Antibody replacements against an ATP synthase delta/epsilon domain

The target is an ATP synthase F1 complex delta/epsilon subunit N-terminal domain-containing protein from Eubacteriales.

Target sequence (residues cited without a prefix): MGEIKASVLGFKEGLQAFEHVELVRIVSDKYNLLILKDYMPVLGEIHGKVEIVLEDGDRTETYEEIDGFFIHRNNEFELLITEDDYVE

Starting antibody Fv (heavy chain H: and light chain L:, each numbered sequentially): VH: QVQLVQSGAEVKKPGSSVKVSCKASGGSFNDLALSWVRQAPGQGLEWMGGIFLSSGETNYAQKFQGRVTITADESTSTAYMELSSLRSEDTAVYYCARILYDSTDSLGEVWGQGTTVTVSS VL: QSVLTQPPSVSEAPRQRVTISCSGSSSIMGKYGLNWYQQLPGKAPKLLIYYNDIRASGVSDRFSGSKSGTSASLAISGLQSEDEADYYCAAIKFSKNIWVFGGGTQLTVL

Here is the predicted structure of the unmutated complex.
């Protein structure tokens, strides 16, 4: 059985795909979410942080201070990172 | 709202077994997982093991491997914990804790009231 | 000796802020998400914080959590007498439902 599949699309790094994701953690300005296996369908806007936890917790892909949109369904998480013109 | 109701207190002799039940009532959310946690008098919390309710996958604390068995009946939302070869140090309050998503899609936990098991000769 | 280390007790005056620490090995604290629980005398534990820093539904914003490396903290601001309780950290591998508790910390509000 597969766990979660994740994909992240951003302007700077393009498409990143992850297999066998343990969970996705979202810490946004308006809500927090912990997406485990078999989480119900959901979509939302993100202004904050997304963590994609892999490899039995040994690897976490962290997207800090992002703006974007996600959709999750059928153990597939898809994040689109949108960015302002500003340079940090 | 989900509530967990556990079976009643038990007094057992050393060497016997106990089986505690944990019945969920109410709720319409996806069942996720359930854990059993015990607390000896004056002591801290101790995780014994847990189960994913949809798959039946179980994991047990090393200390209890071979003595504990956790099962669930999905049709009645009832979980069971059986602890064998009881000793006096197994005297404790045994809690079930159910991990679920609440109505706001946040992760939540509901705990049973606890079941006192006393092991004495 | 608990796998996760907490101070046995802490105390602080009303309306002040207190922190409760929790530490452990990198194989547990570095890999697992950390929960905090409040246990009032004679009651079942109550979830306060899950996965390091997310407040459970209905929990006051006076409670906050953080984790860095192998160390974590629960902070309670605006202390009230009803905050007197035992507090437990638990490192949880959520994908497997595996839990490891700390030894607990007794909070006194003097």
């Amino acid at each position: 059985m597969g766990e979660i599949k994740a994909s992240v699309l951003g302007f700077k790094e393009g498409l990143q795909a992850f297999e066998h994701v343990e969970l996705v953690r979202i810490v946004s300005d308006k809500y927090n979410l912990l997406i485990l296996k078999d989480y119900m369908p959901v979509l939302g806007e993100i202004h904050g942080k997304v963590e994609i936890v892999l490899e039995d917790g040994d690897r976490t892909e962290t997207y800090e201070e992002i703006d974007g949109f996600f959709i999750h369904r059928n153990n597939e998480f898809e994040l689109l990172i949108t960015e302002d013109d500003y340079v940090e | 709202q989900v509530q967990l109701v556990q079976s009643g207190a038990e007094v057992k002799k050393p060497g016997s077994s106990v089986k505690v039940s944990c019945k969920a009532s109410g709720g319409s959310f996806n069942d996720l997982a359930l854990s059993w946690v015990r607390q000896a008098p004056g002591q801290g919390l101790e995780w014994m093991g847990g189960i994913f309710l949809s798959s039946g996958e179980t994991n047990y604390a090393q200390k209890f491997q071979g003595r504990v068995t956790i099962t669930a009946d999905e049709s009645t939302s009832t979980a069971y914990m059986e602890l064998s070869s009881l000793r006096s140090e197994d005297t404790a309050v045994y809690y079930c804790a159910r991990i679920l998503y609440d109505s706001t899609d946040s992760l939540g936990e509901v705990w049973g009231q606890g079941t006192t098991v006393t092991v004495s000769s | 000796q608990s796998v996760l280390t907490q101070p046995p007790s802490v105390s602080e005056a009303p309306r002040q802020r207190v922190t409760i620490s929790c530490s452990g090995s990198s194989s547990i604290m570095g890999k697992y998400g950390l929960n905090w629980y409040q246990q009032l005398p004679g009651k079942a534990p109550k979830l306060l914080i899950y996965y390091n820093d997310i407040r459970a539904s209905g929990v006051s914003d006076r409670f906050s959590g953080s984790k860095s490396g192998t160390s974590a903290s629960l902070a309670i601001s605006g202390l009230q007498s009803e905050d007197e309780a035992d507090y437990y950290c638990a490192a949880i591998k959520f994908s497997k439902n595996i839990w490891v508790f700390g030894g607990g910390t007794q909070l006194t509000v003097l």

Every structure and binding outcome here is a computed prediction, with no measurement behind it.

1. What happens on changing H: aspartate 105 to isoleucine and L: tyrosine 51 to phenylalanine? H:Asp105 grazes Leu33, Tyr39 and Met40, while L:Tyr51 rests against Leu23, Arg25 and Leu34. Result: The design is predicted to bind worse, so the starting antibody remains the template. H:Ile105 forms a backbone hydrogen bond to Tyr39, and L:Phe51 keeps the tyrosine's partners. These contacts do not explain the loss.

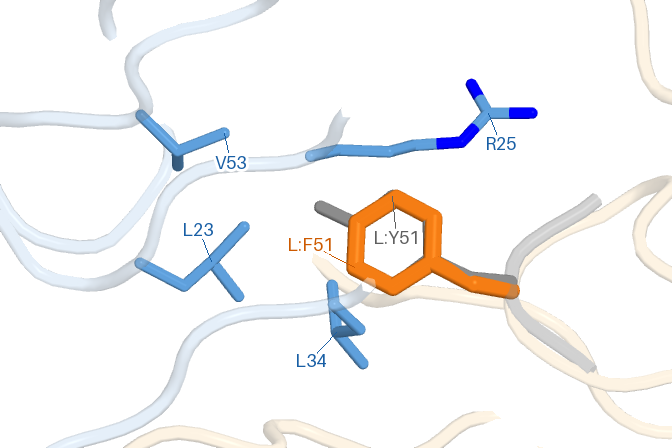
L: tyrosine 51 to phenylalanine beside Leu23, Arg25 and Leu34, with the old side chain gray, the new one orange and target residues blue. In every panel, a dashed line is a polar contact in that particular model; the text goes by what most predictions agree on, which may be fewer bonds.

2. How does the template take L: tyrosine 51 to asparagine with L: serine 95 to alanine? The tyrosine covers Leu23, Arg25 and Leu34; the serine hydrogen-bonds to Glu22. Result: The predicted effect is negative, and the template stays. L:Asn51 reaches only Arg25, L:Ala95 has no hydroxyl to offer Glu22, and the salt bridge from L:Asp53 to Arg25 disappears. Lost packing and lost polar bonds may both contribute.

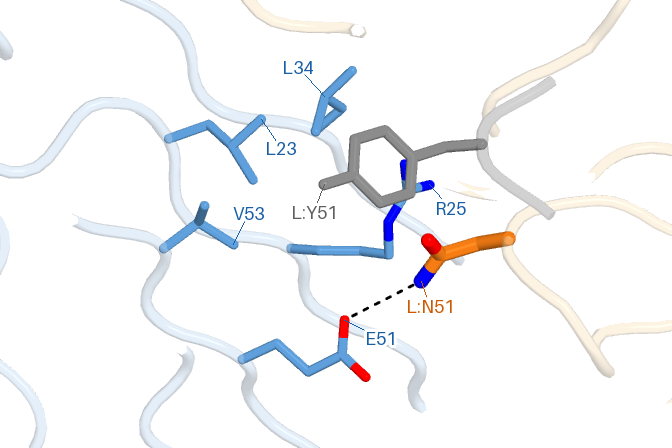
L: tyrosine 51 to asparagine near Leu23, Arg25 and Leu34.

3. What about L: tyrosine 50 to isoleucine and L: phenylalanine 94 to valine? The framework tyrosine has no lasting target contact, and the phenylalanine lies against Leu34. Result: Predicted binding is about the same, and neither replacement is kept. L:Ile50 brushes Leu34 and L:Val94 moves to Leu36, while L:Asp53 gains a salt bridge to Lys49 and L:Ser95 stops packing against Glu22. Gains and losses may cancel.

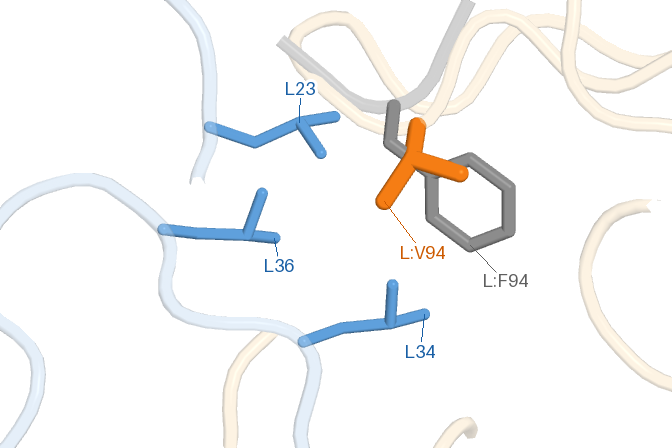
L: phenylalanine 94 to valine near Leu23, Leu34 and Leu36.

4. What follows from L: glycine 30 to leucine and L: tyrosine 51 to methionine? The glycine skims Gly57, and the tyrosine sits on Leu23, Arg25 and Leu34. Result: The pair is predicted to diminish binding and is dropped. Both positions keep their partners, and L:Lys93 even gains a salt bridge to Glu22. A flexible methionine may cover the strands less well than a ring, but the contacts do not show this.

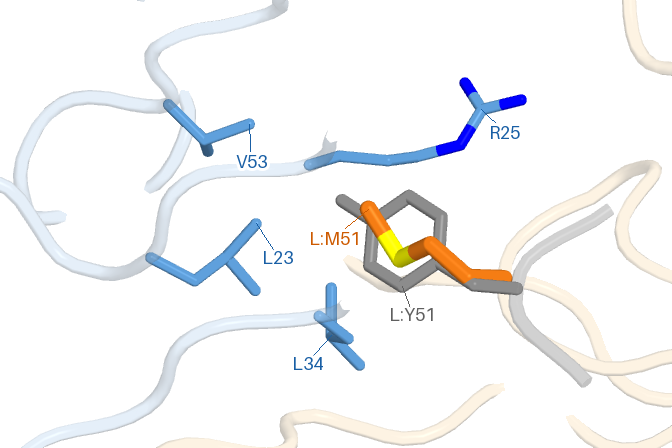
L: tyrosine 51 to methionine beside Leu23, Arg25 and Leu34.

5. What comes of H: asparagine 30 to histidine with L: tyrosine 51 to tryptophan? The asparagine makes no regular target contact; the tyrosine meets Leu23, Arg25 and Leu34. Result: This is a poorer predicted binder, leaving the template unchanged. H:His30 stays clear of the target. L:Trp51 keeps Leu23 and Arg25, adds Val53 and hydrogen-bonds to Glu51, but leaves Leu34. Covering that leucine may be worth more than the new contacts.

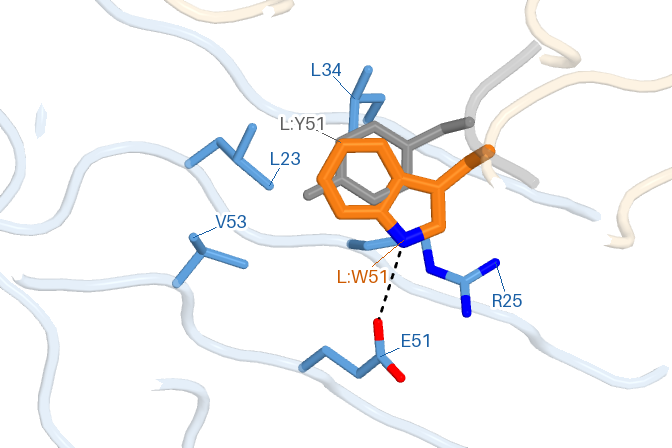
L: tyrosine 51 to tryptophan among Leu23, Arg25, Leu34, Glu51 and Val53.

6. What does H: tyrosine 101 to isoleucine do on its own? This CDR-H3 tyrosine hydrogen-bonds to the backbone of Leu34 and leans on Tyr39. Result: The predicted effect is roughly neutral, and the tyrosine stays. H:Ile101 packs against Tyr39 and Met40, and L:Phe94 picks up Leu36. Extra nonpolar contact plausibly offsets the missing hydrogen bond.

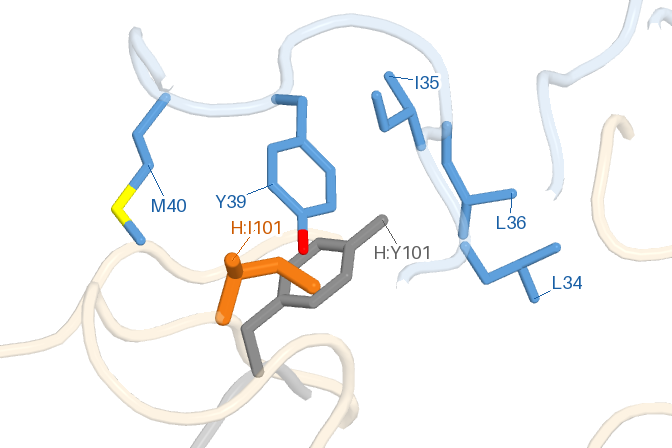
H: tyrosine 101 to isoleucine near Leu34, Tyr39 and Met40.

7. How do L: isoleucine 54 to threonine and L: phenylalanine 94 to glutamate fare? The isoleucine lies on Arg25 and Asn32, the phenylalanine on Leu34. Result: The design is predicted to bind far worse and is discarded. The complex cannot be modelled with confidence, so no new contacts can be read. A charge beside Leu34 is a plausible problem, though both replacements remove nonpolar surface.

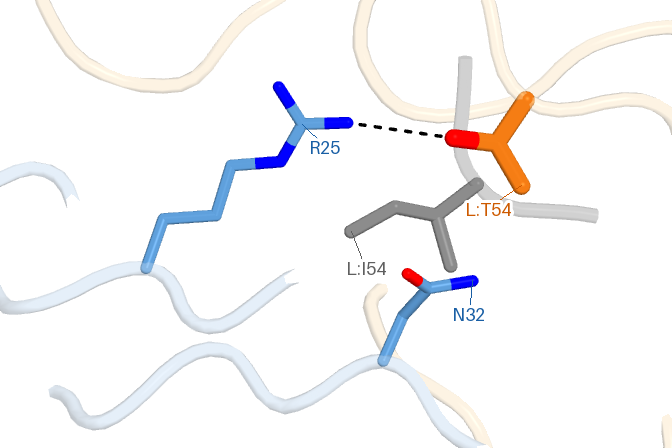
L: isoleucine 54 to threonine, shown with Arg25 and Asn32.

8. What is the effect of H: aspartate 105 to glycine alone? The aspartate makes only glancing contact with Leu33, Tyr39 and Met40. Result: The replacement is predicted to improve binding and enters the template. H:Gly105 forms a backbone hydrogen bond to Tyr39, and L:Phe94 gains Leu36. Isoleucine makes that bond too in round 1, so glycine's small size or flexibility may also matter, although that round includes another replacement.

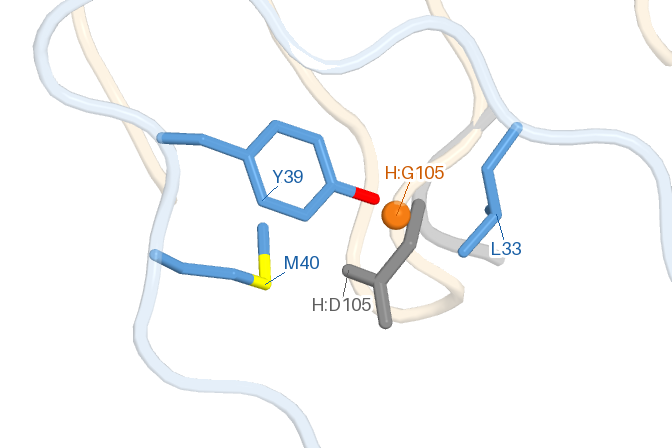
H: aspartate 105 to glycine beside Leu33, Tyr39 and Met40.

9. What happens with H: alanine 33 to glycine and L: tryptophan 99 to histidine? Neither residue touches the target consistently. Result: The pair is predicted to boost binding, and both are carried forward. The new residues also stay off the target, but others rearrange. H:Asp31 bonds through its backbone to Lys37, H:Tyr101 trades its hydrogen bond to the Leu34 backbone for one to the Lys37 backbone, and H:Leu107 settles on Leu36. Salt bridges from H:Glu57 to Lys37 and L:Lys93 to Asp56 are lost. Smaller side chains may let the loops reseat; which replacement matters is unresolved.

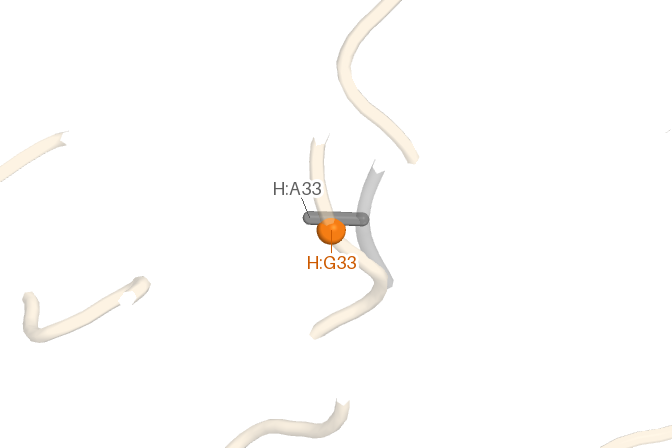
H: alanine 33 to glycine, with the old binder laid onto the new pose and no target residue close enough to draw.

10. What does H: leucine 107 to asparagine bring? The leucine is in contact with Leu36. Result: It is predicted to impair binding, so the leucine stays. The pose shifts and H:Asn107 merely brushes Asn32. L:Lys93 regains Asp56, but H:Asp31 and H:Tyr101 lose their hydrogen bonds to the Leu36–Lys37 stretch. Leucine against leucine probably holds this loop in place in a way a polar amide cannot.

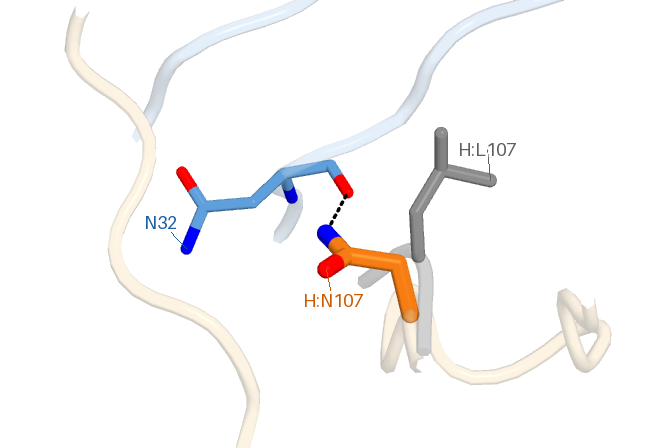
H: leucine 107 to asparagine near Asn32, with the old binder laid onto the new pose.

11. How does the template respond to L: tyrosine 51 to glutamate and L: isoleucine 54 to valine? Together these CDR-L2 residues cover Leu23, Arg25, Asn32 and Leu34. Result: The predicted effect is strongly negative, and neither is kept. L:Glu51 touches only Leu34, L:Val54 hardly reaches Asn32, and L:Ser95 loses a backbone hydrogen bond to Glu22. The glutamate forms no salt bridge with Arg25, suggesting that packing is surrendered for little return.

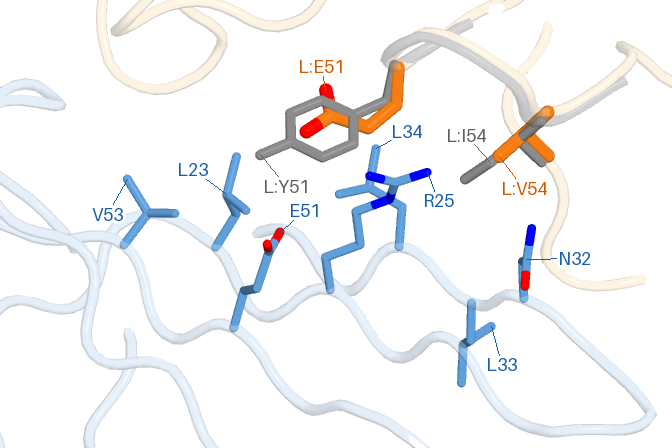
L: tyrosine 51 to glutamate and L: isoleucine 54 to valine near Leu23, Arg25, Asn32 and Leu34.

12. What about H: leucine 107 to glutamine with L: serine 95 to tyrosine? The leucine rests on Leu36; the serine hydrogen-bonds to Glu22 through side chain and backbone. Result: The design is a poorer predicted binder and is set aside. L:Tyr95 lies against Glu22, Leu23 and Asp56 and bonds to the backbone of Asp56 and Gly57, but H:Gln107 only skims Leu36. The hydrogen bonds to Lys37 vanish as in round 10, which casts suspicion on the glutamine.

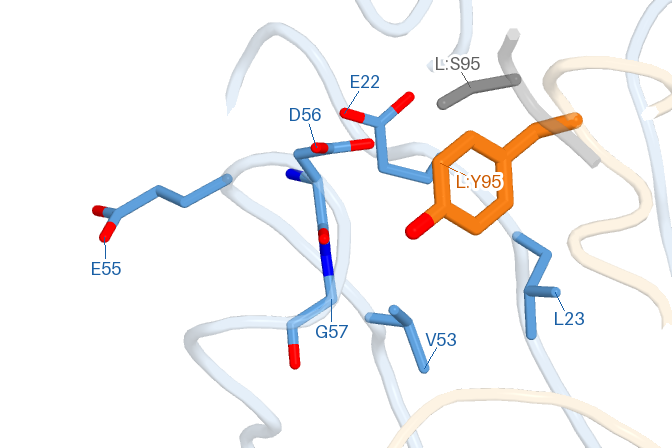
L: serine 95 to tyrosine near Glu22, Leu23, Asp56 and Gly57.

13. What follows from L: lysine 93 to serine and L: serine 95 to methionine? Both engage Glu22, the lysine by a salt bridge and the serine by hydrogen bonds. Result: The design is predicted to bind better and becomes the template. L:Ser93 hydrogen-bonds to Asp56, and L:Met95 spreads across Met1, Glu22 and Asp56. Asp56 also gains a salt bridge from L:Lys31 and a hydrogen bond from L:Tyr32. This network and the broader packing likely outweigh the lost bonds, though the replacements are not separated.

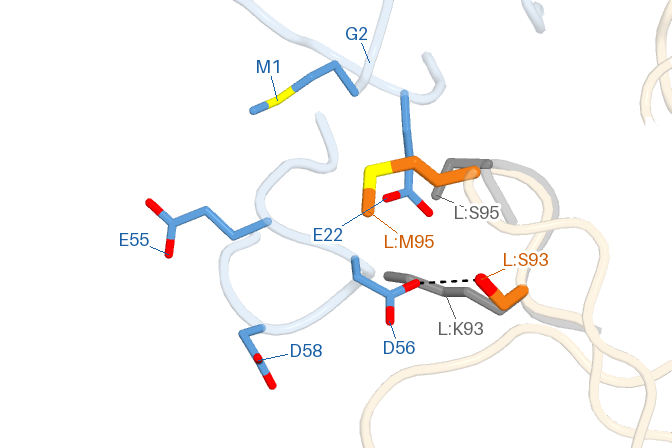
L: serine 95 to methionine and L: lysine 93 to serine near Met1, Glu22 and Asp56.

14. What does H: leucine 32 to valine do? This CDR-H1 leucine spans Leu36 and Lys37. Result: It is predicted to diminish binding, and the template stands. H:Val32 reaches only Leu36, and both H:Asp31 and H:Tyr101 lose their hydrogen bonds to Lys37. Leucine's extra length seems to brace that part of the target loop.

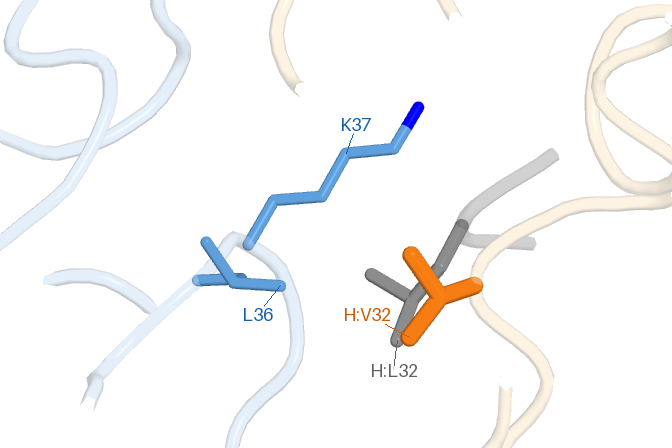
H: leucine 32 to valine beside Leu36 and Lys37.

15. How do H: phenylalanine 52 to leucine and L: isoleucine 54 to leucine fare? The phenylalanine lies against Lys37, the isoleucine against Arg25 and Asn32. Result: The pair is predicted to impair binding and is not kept. H:Leu52 falls out of contact, and L:Leu54 trades Arg25 for Leu34. Despite new hydrogen bonds elsewhere, H:Asp31, H:Leu32 and H:Tyr101 all release Lys37. The phenyl ring may help to seat that lysine.

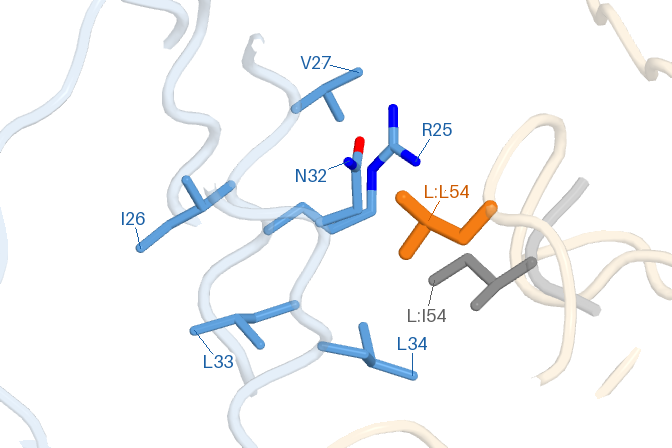
L: isoleucine 54 to leucine near Arg25, Asn32 and Leu34.

16. What comes of H: aspartate 31 to tryptophan with H: glycine 105 to leucine? Both make backbone hydrogen bonds, the aspartate to Lys37 and the glycine to Tyr39. Result: The predicted effect is negative, so both original residues stay. H:Leu105 keeps its bond and adds packing on Tyr39 and Met40, while H:Trp31 loses touch with the target. The lost Lys37 bond may be the cost, though bulk at H:105 could contribute.

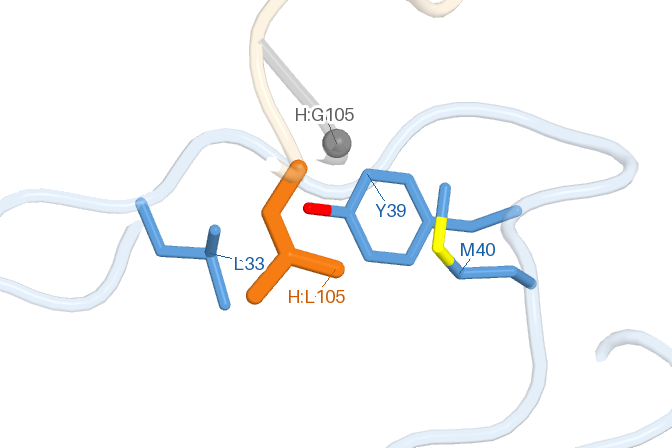
H: glycine 105 to leucine beside Leu33, Tyr39 and Met40.

17. What happens with L: tyrosine 51 to arginine and L: phenylalanine 94 to methionine? The tyrosine covers Leu23, Arg25 and Leu34; the phenylalanine covers Leu34 and Leu36. Result: This is a much poorer predicted binder, and the template holds. L:Arg51 loses Arg25, perhaps through charge repulsion, and L:Met94 keeps only Leu36. Since valine at L:94 is tolerated in round 3, the arginine is the likelier cause.

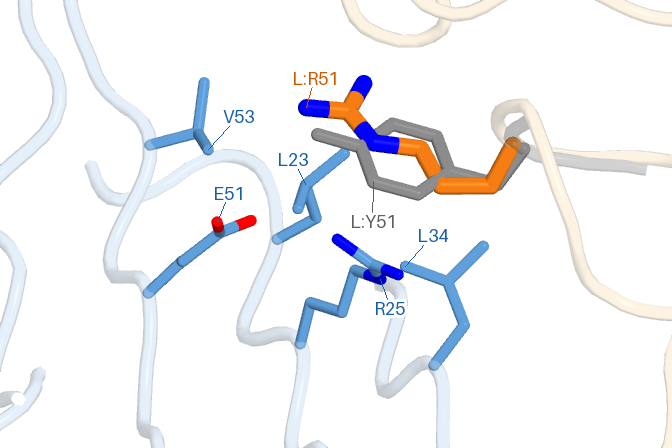
L: tyrosine 51 to arginine near Leu23, Arg25 and Leu34.

18. What is the effect of L: lysine 31 to leucine? The lysine forms salt bridges with Asp56 and Asp58 and lies on Gly57. Result: The design is predicted to bind worse, and the lysine stays. L:Leu31 only packs against Asp58, while L:Tyr32 and L:Ser93 lose their hydrogen bonds to Asp56. A positive charge appears to organize the contacts around this acidic loop.

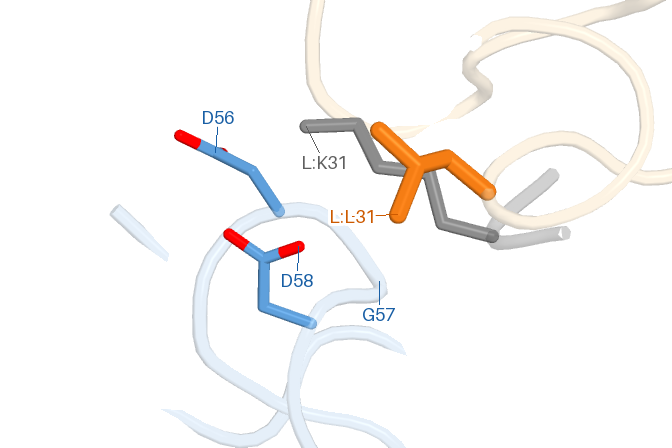
L: lysine 31 to leucine beside Asp56, Gly57 and Asp58.

The best design is the template from round 13, carrying H:Gly33, H:Gly105, L:Ser93, L:Met95 and L:His99. It is predicted to bind far better than the start, with a confidently modelled interface.

Its sequence: VH: QVQLVQSGAEVKKPGSSVKVSCKASGGSFNDLGLSWVRQAPGQGLEWMGGIFLSSGETNYAQKFQGRVTITADESTSTAYMELSSLRSEDTAVYYCARILYDSTGSLGEVWGQGTTVTVSS VL: QSVLTQPPSVSEAPRQRVTISCSGSSSIMGKYGLNWYQQLPGKAPKLLIYYNDIRASGVSDRFSGSKSGTSASLAISGLQSEDEADYYCAAISFMKNIHVFGGGTQLTVL

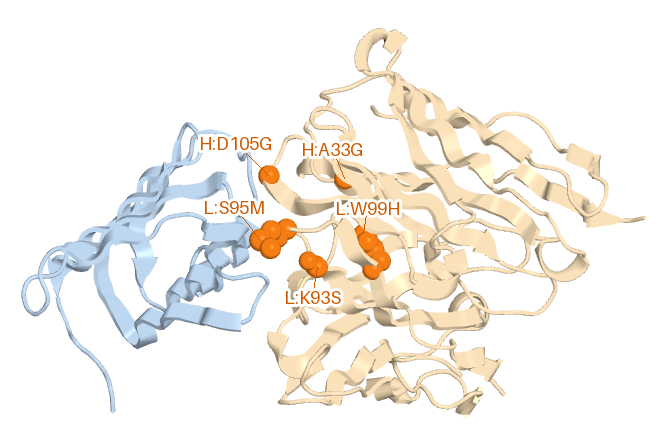
The whole final complex, with the target pale blue, the binder pale orange and side chains that differ from the start as orange spheres.

What does this target want from a binder? Across Leu23, Arg25, Asn32 and Leu34, the predictions favor aromatic and nonpolar cover from L:Tyr51, L:Ile54 and L:Phe94, with L:Asp53 pairing with Arg25. Every design replacing L:Tyr51 is predicted to bind worse, most severely with a charge there, although each carries another replacement.

Around Leu36 and Lys37, they favor leucines at H:32 and H:107 and a ring at H:52, supporting hydrogen bonds from H:Asp31 and H:Tyr101. Glycine at H:105 suits the backbone contact with Tyr39, and the smaller pair H:Gly33 and L:His99 appears to help indirectly. At Asp56 and Asp58, they favor a positive charge at L:31, backed by L:Lys96 and the hydroxyls of L:Tyr32 and L:Ser93, with L:Met95 packing alongside.

The predictions argue against charges on the leucine patch, shortening H:Leu32, polar residues at H:107 and neutralizing L:Lys31. Added contacts alone are a poor guide, particularly when the hold on Lys37 is lost.